Changing a nanobody against a UspA domain protein

The target, a UspA domain-containing protein from Wenyingzhuangia: MNKILVPTDFSIESLSLLIGALENENNSVDIVLVYGMSLPTSITELLFFSKQKCLEELQNIEFLNALSDVKEVYKDKINSITSDFFHGFNKNAFQNYLQGHGINKAYIPDDGKSILSNKRKGFDLISFIKKSDTDICEIRYPNGENLKLVGFNMLIAN

The starting nanobody: QVQLQESGGGLVQAGGSLRLSCAASGSIFRDNVMGWYRQAPGKQRELLASIISDGRTYYADSVKDRFTISRDNAKNTVYLQINSLKPEDTAVYYCNSEPGYDSDSDDEYWGQGTQVTVSS

Structure prediction before any mutation:
Amino acid sequence: MNKILVPTDFSIESLSLLIGALENENNSVDIVLVYGMSLPTSITELLFFSKQKCLEELQNIEFLNALSDVKEVYKDKINSITSDFFHGFNKNAFQNYLQGHGINKAYIPDDGKSILSNKRKGFDLISFIKKSDTDICEIRYPNGENLKLVGFNMLIAN
Amino acid sequence: QVQLQESGGGLVQAGGSLRLSCAASGSIFRDNVMGWYRQAPGKQRELLASIISDGRTYYADSVKDRFTISRDNAKNTVYLQINSLKPEDTAVYYCNSEPGYDSDSDDEYWGQGTQVTVSS
């Protein structure tokens, strides 16, 4: 079973990359949606940090509904979808993350544009993915004008 | 010439603590990601923790609750506090300095390592 990384900022627009990845995959896959985010700087805040609470706060109801729609449309290609974040600073941290999670392929937009919306404070994983040793699939990432052309009306409401 | 020097390793009982230190030359300390790795015999070297100049940190999940990385910019020194030690933490611990993901440099530096041995 292939395990693929799809970078996200947990916006509805970022699901366009997930949809593109699912269209490109021929078989059922495990998917990790990964957001780049720095941890708190103080030791006290770090000790109280909860990954699960952080992920729940980042995934609002509009995103979850859109993701549910994607899961129904592509149910035959999805073995699992999980959400996670990456908080390292360098190539070695990202390689360690990929190996530790058994990720063997990553998707990025073919035009190199950031997946981060203006409303998110995270960092872009594209540079990390490009510098990594994993297999990279570059796919067309529809902008707002192209969403209607690919028939994903559920993604244009944002 | 030595650019990174670890110290503070040794033999410790399970449940104990150690503080490892890594002294760096100033030129490689300031702009790089400073990190701690370990390697047990027959195993791959693994990243444990990293810290950048503004104090932001990274921790591997396996050590997040027990290890704390910190830095002293005046002394060009990075520390790893390791608590609640277990026998499986026995390894050579290495200090590392490497470029961040947005750096133009490829220069990476490693210390010689310091042995940590945890007895049951």

The site in question spans target loop residues S38 to T41 and H87 to N90, with nearby helical residues including L46, K91 to A93, S127, F128 and K131. Numbering runs sequentially along each chain, not by an antibody scheme. All structures and outcomes here are computed predictions, untested by experiment. Each step changes the best design so far and is compared with it. The starting nanobody cannot be placed reliably on the target, so its contacts are unknown.

Step 1 makes I52A in CDR2 and E98D in CDR3. Does shortening both side chains help or harm binding?

Result: It harms predicted binding. No reliable placement emerges, so contacts cannot say why.

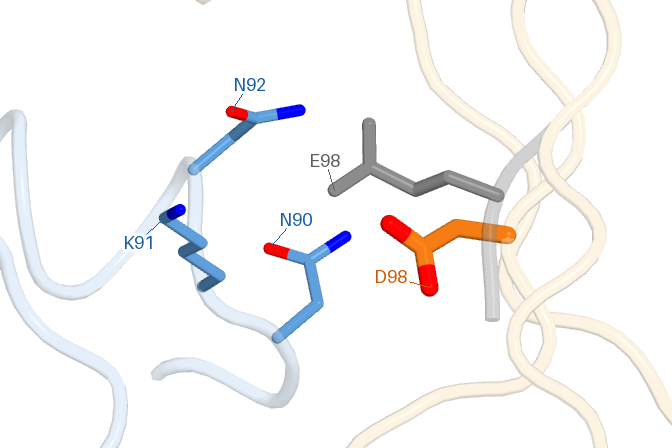
E98D near target N90, K91 and N92, with the old side chain gray, the new one orange and target residues blue. Here and below, any dashes link polar atoms that lie close in one sampled model; the text follows the consensus of the predictions, so the two can differ.

Step 2 reverses a charge with E98R and removes a ring with Y101I, both in CDR3. Are they worth keeping?

Result: No, predicted binding declines, and the nanobody's position stays uncertain.

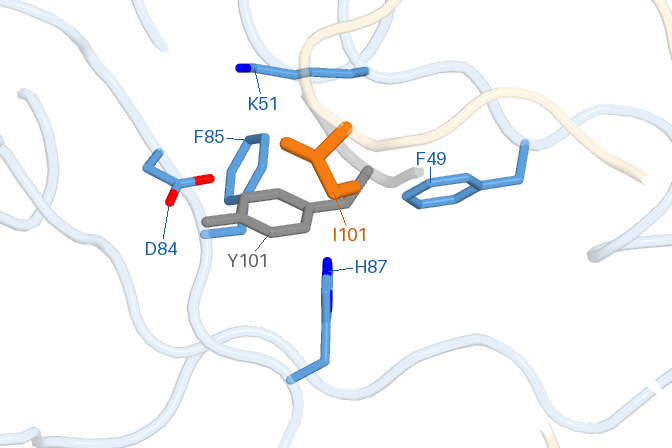
Y101I near target F49, K51 and F85, with the old binder laid onto the new pose.

Step 3 introduces two acids, V33D in CDR1 and Y101E. Is this a stronger binder?

Result: No, it is predicted to be weaker, with no dependable interface to explain it.

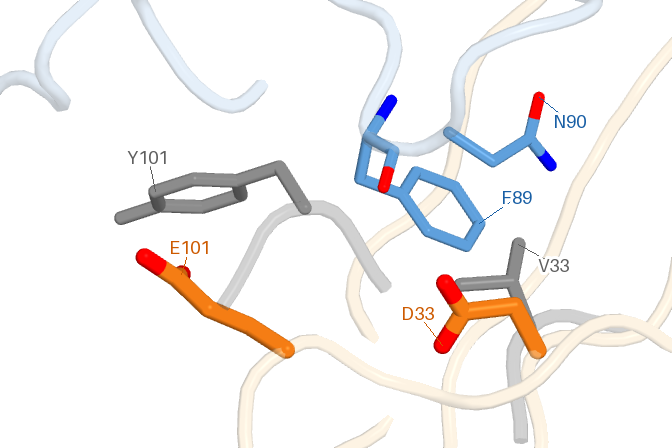
Y101E and V33D near target F89 and N90, with the old binder laid onto the new pose.

Step 4 makes I52M and Y58H in CDR2. Better, worse or a tie?

Result: Worse in the prediction, and still without a settled position.

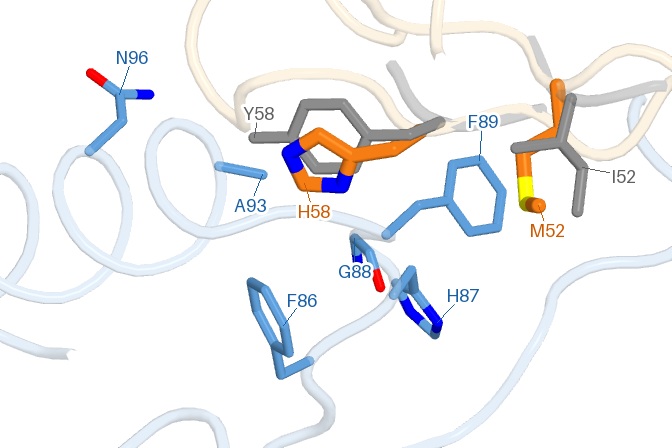
Y58H and I52M near target H87, G88 and F89.

Step 5 places isoleucine in both CDR2 and CDR3, with T57I and Y101I. Does that help or harm?

Result: It helps predicted binding greatly, and this becomes the best design so far. A defined interface appears. I101 lies against target N90, K91, S127, F128 and K131, and its backbone hydrogen-bonds to target K131 and the F89 backbone. I57 only grazes target L39 and F89. A branched, nonpolar side chain plausibly suits the phenylalanine and lysine stems around 101, though neither change is isolated and Y101I brought no gain alongside E98R.

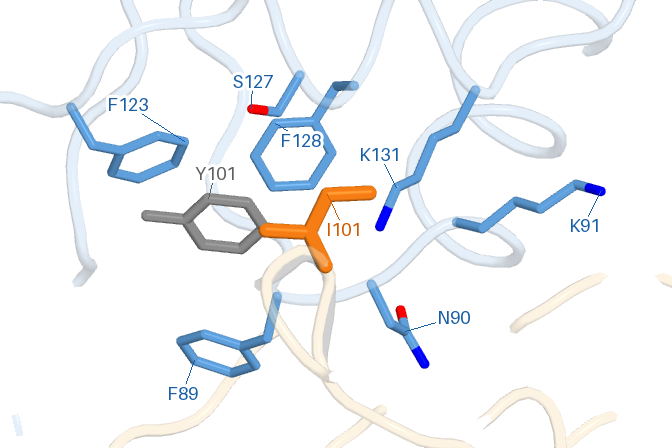
Y101I among target F89, K91, F128 and K131.

Step 6 makes R56N and E98Y. R56 rests against target F89, while E98 hydrogen-bonds to target N90, N92 and the backbone of K91 and N92. Is the pair worth adopting?

Result: No, predicted binding falls sharply and the placement is lost. Tyrosine probably cannot reproduce the carboxylate's hydrogen bonds, though R56N may contribute.

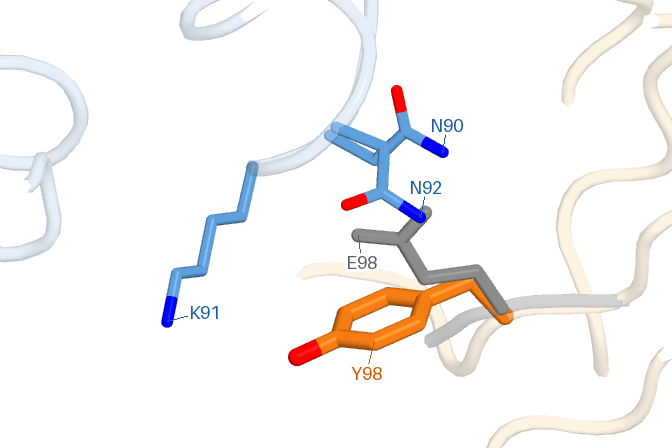
E98Y near target N90, K91 and N92, with the variant laid onto the earlier pose.

Step 7 makes I101F and E108Y in CDR3. I101 sits by target F128 and K131, and E108 hydrogen-bonds to target N92. Is binding stronger?

Result: No, it is predicted to be much weaker, with no reliable placement. Either new ring could be a poor fit.

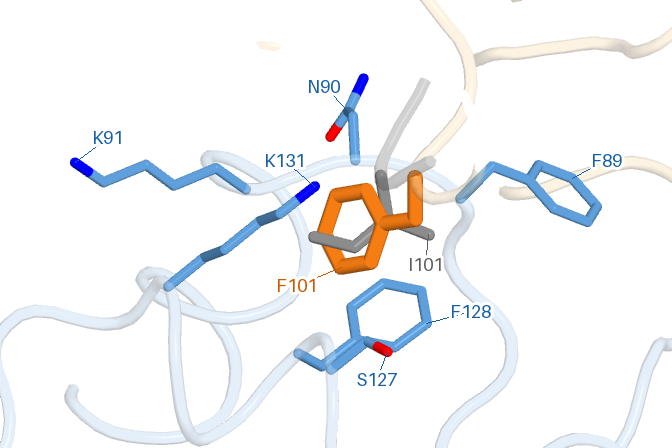
I101F among target F89, K91, F128 and K131.

Step 8 pairs I101F with Y58R, replacing a tyrosine that lies along target H87, G88 and F89. Better, worse or a tie?

Result: Far worse in the model, and the interface becomes undefined. Two setbacks sharing I101F cast suspicion on it, but losing the flat ring at 58 could also be costly.

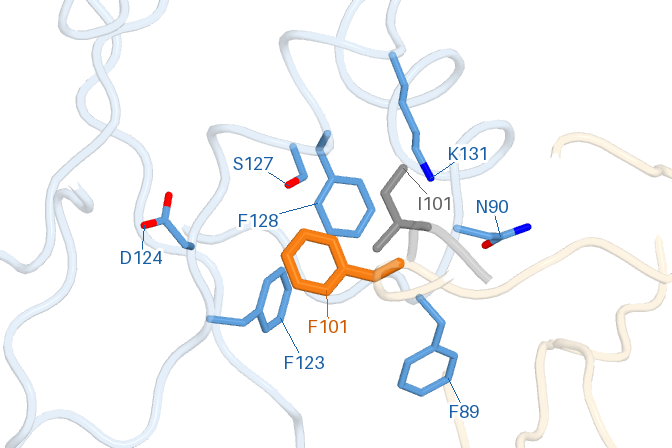
I101F near target F89, F123, F128 and K131.

Step 9 makes S50P and Y59N in CDR2. S50 brushes target F89, and Y59 leans on target L46. Do they help or harm?

Result: They harm predicted binding badly, leaving the position uncertain. Proline may distort the nanobody's strand, and asparagine offers a leucine little nonpolar surface.

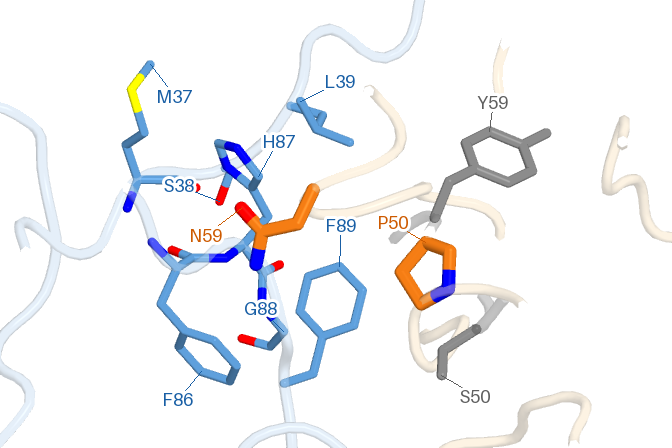
Y59N and S50P near target L39, H87 and F89, with the variant laid onto the earlier pose.

Step 10 makes I52A alone, trimming a side chain that touches target F89. Is it worth keeping?

Result: Not especially; predicted binding hardly changes, and I52 stays. Alanine still reaches target F89, although I101 loses its backbone bond to that residue. Bulk at 52 seems dispensable.

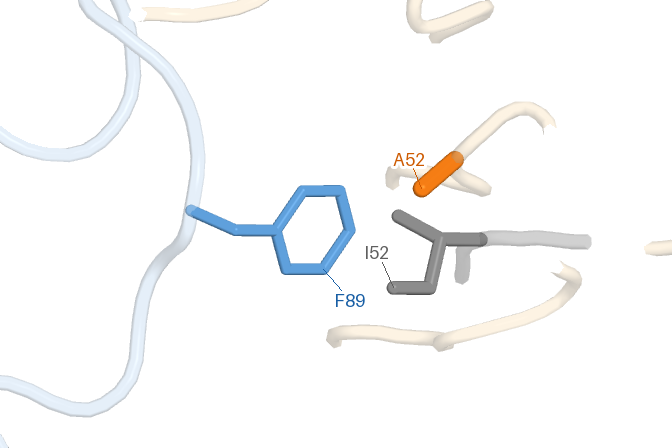
I52A beside target F89.

Step 11 makes Y58S and I101D, altering the residues against target H87 to F89 and around target F128. Is this a stronger binder?

Result: No, it is modelled as far weaker and cannot be placed reliably. Both changes remove nonpolar surface, and aspartate may be costly to bury, even near lysines.

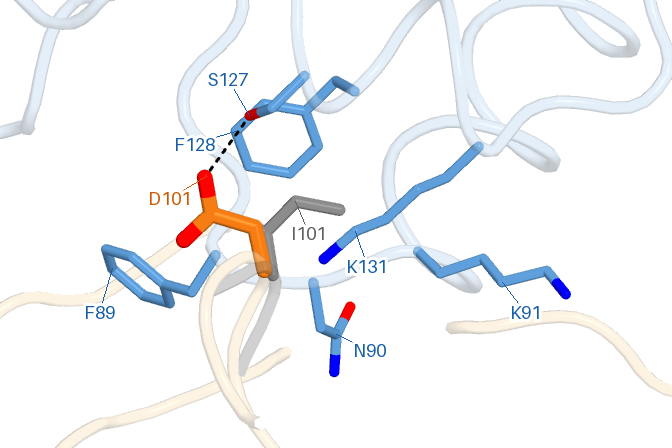
I101D among target F89, K91, F128 and K131.

Step 12 makes I57P and E108D. I57 skims target L39 and F89, and E108 bonds to target N92. Better, worse or a tie?

Result: Better by prediction, and both changes carry forward. P57 settles against target L39, while D108 has no steady contact. R56 gains a hydrogen bond to target S38 and Y58 reaches target A93, though E98 loses some contacts, including its bonds to the target backbone. Proline may hold CDR2 in a useful shape, but the credit cannot be divided.

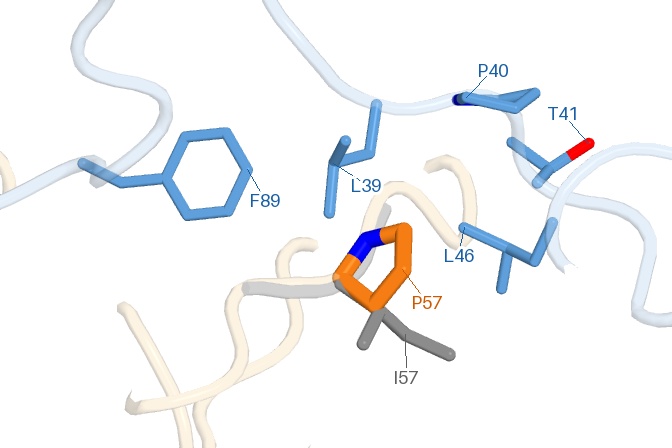
I57P near target L39, P40 and L46.

Step 13 makes only R56H. The arginine hydrogen-bonds to target S38 and touches target T41 and F89. Does this help or harm?

Result: It helps predicted binding and is kept. H56 touches the same three residues, exchanging the S38 bond for one to the target's L39 backbone. A compact, less flexible side chain probably fits this loop better.

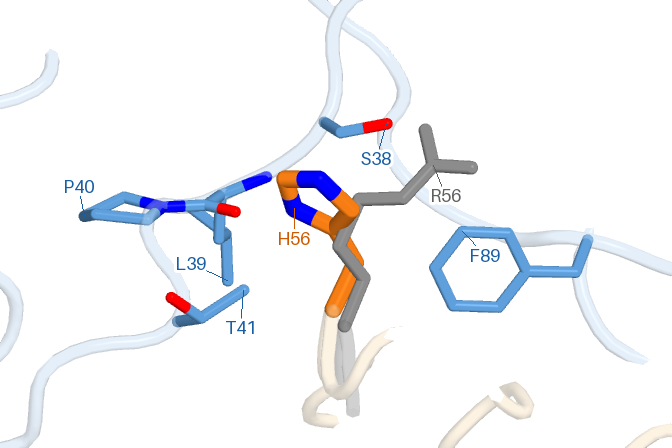
R56H near target S38, L39, T41 and F89.

Step 14 makes P57A and, in CDR3, D102E. P57 rests on target L39, and D102 hydrogen-bonds to target S127. Are they worth adopting?

Result: No, computed binding declines. E102 keeps the bond and the S103 backbone gains one to target K131, but A57 only brushes target L39, H87 and F89, and H56 loses its L39 bond. A looser CDR2 may be responsible.

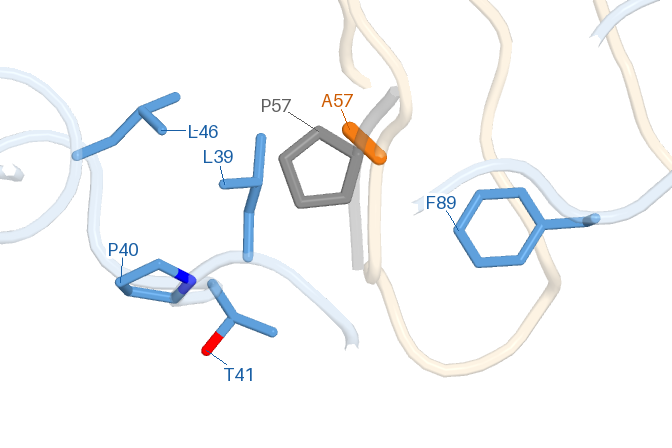
P57A near target L39, L46 and F89.

Step 15 makes P57I and E98D, changing the proline against target L39 and the glutamate bonded to target N90 and N92. Is binding stronger?

Result: No, it is expected to be weaker. I57 makes only glancing contacts, and D98 bonds to target N90 alone, perhaps being too short to bridge both. Despite new packing elsewhere, H56 loses its bond to target L39 and I101 its bond to target F89.

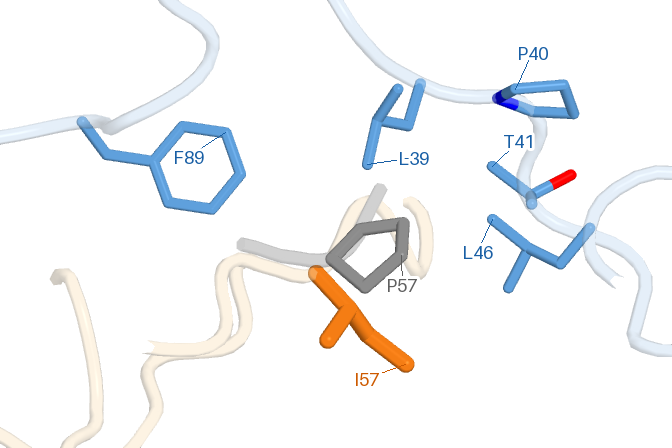
P57I near target L39, L46 and F89.

Step 16 restores two starting residues with P57T and I101Y, at the contacts with target L39 and around target F128. Better, worse or a tie?

Result: Far worse in the prediction, although the nanobody can still be placed. T57 grazes target L46, H87 and F89. Y101 keeps both backbone bonds and touches target F123 and F128, but no longer nestles against N90, K91, S127 or K131. The bonds from E98 to target N92 and D102 to target S127 disappear, suggesting that the ring displaces CDR3, though P57T may share the blame.

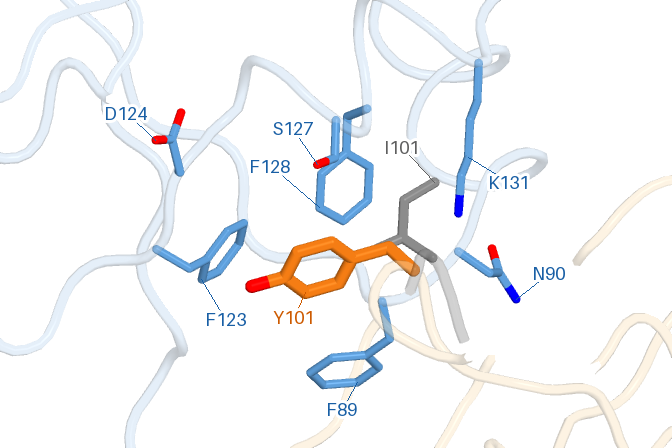
I101Y near target F89, F123, F128 and K131.

Step 17 makes G55Q in CDR2 and D102T. G55 just reaches target T41, and D102 bonds to target S127. Do they help or harm?

Result: They harm predicted binding greatly, and no reliable placement remains. The turn may need glycine's flexibility, or target S127 may favor an acidic partner.

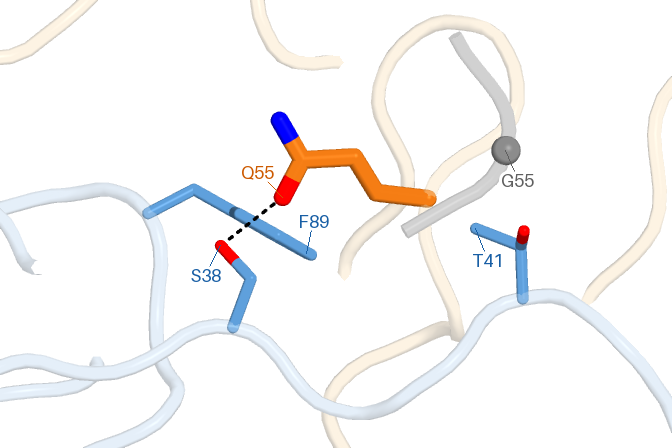
G55Q near target S38, T41 and F89.

The best design overall comes from step 13 and carries R56H, T57P, Y101I and E108D. It is predicted to bind far better than the start, with moderate confidence in its interface.

Its sequence: QVQLQESGGGLVQAGGSLRLSCAASGSIFRDNVMGWYRQAPGKQRELLASIISDGHPYYADSVKDRFTISRDNAKNTVYLQINSLKPEDTAVYYCNSEPGIDSDSDDDYWGQGTQVTVSS

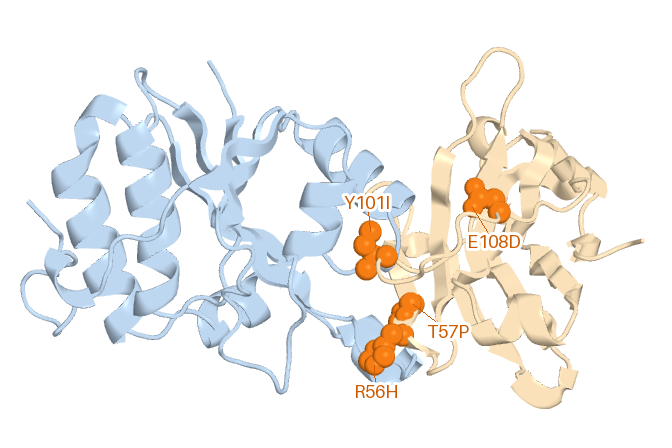
The final complex, with the target pale blue, the binder pale orange and side chains that differ from the start as orange spheres.

What does this target want from a binder? The predictions favor surrounding target F89, using binder V33, I52, H56 and Y58 alongside a backbone hydrogen bond from I101. In CDR2 they favor histidine over arginine at 56 for the loop from target S38 to T41, a rigid proline at 57 against target L39, and tyrosines at 58 and 59, the latter against target L46. Position 52 tolerates alanine.

In CDR3 they favor a branched, nonpolar residue at 101 beside target F128 and K131, glutamate at 98 bridging target N90 and N92, and aspartate at 102 for target S127. Framework Y37 and L47 add contacts with target N92 and A93.

The predictions argue against rings or acids at 101, proline at 50, and replacing G55, P57, Y58, Y59 or E98. Those warnings all come from paired changes, so they are less certain than the single-change findings at 52 and 56.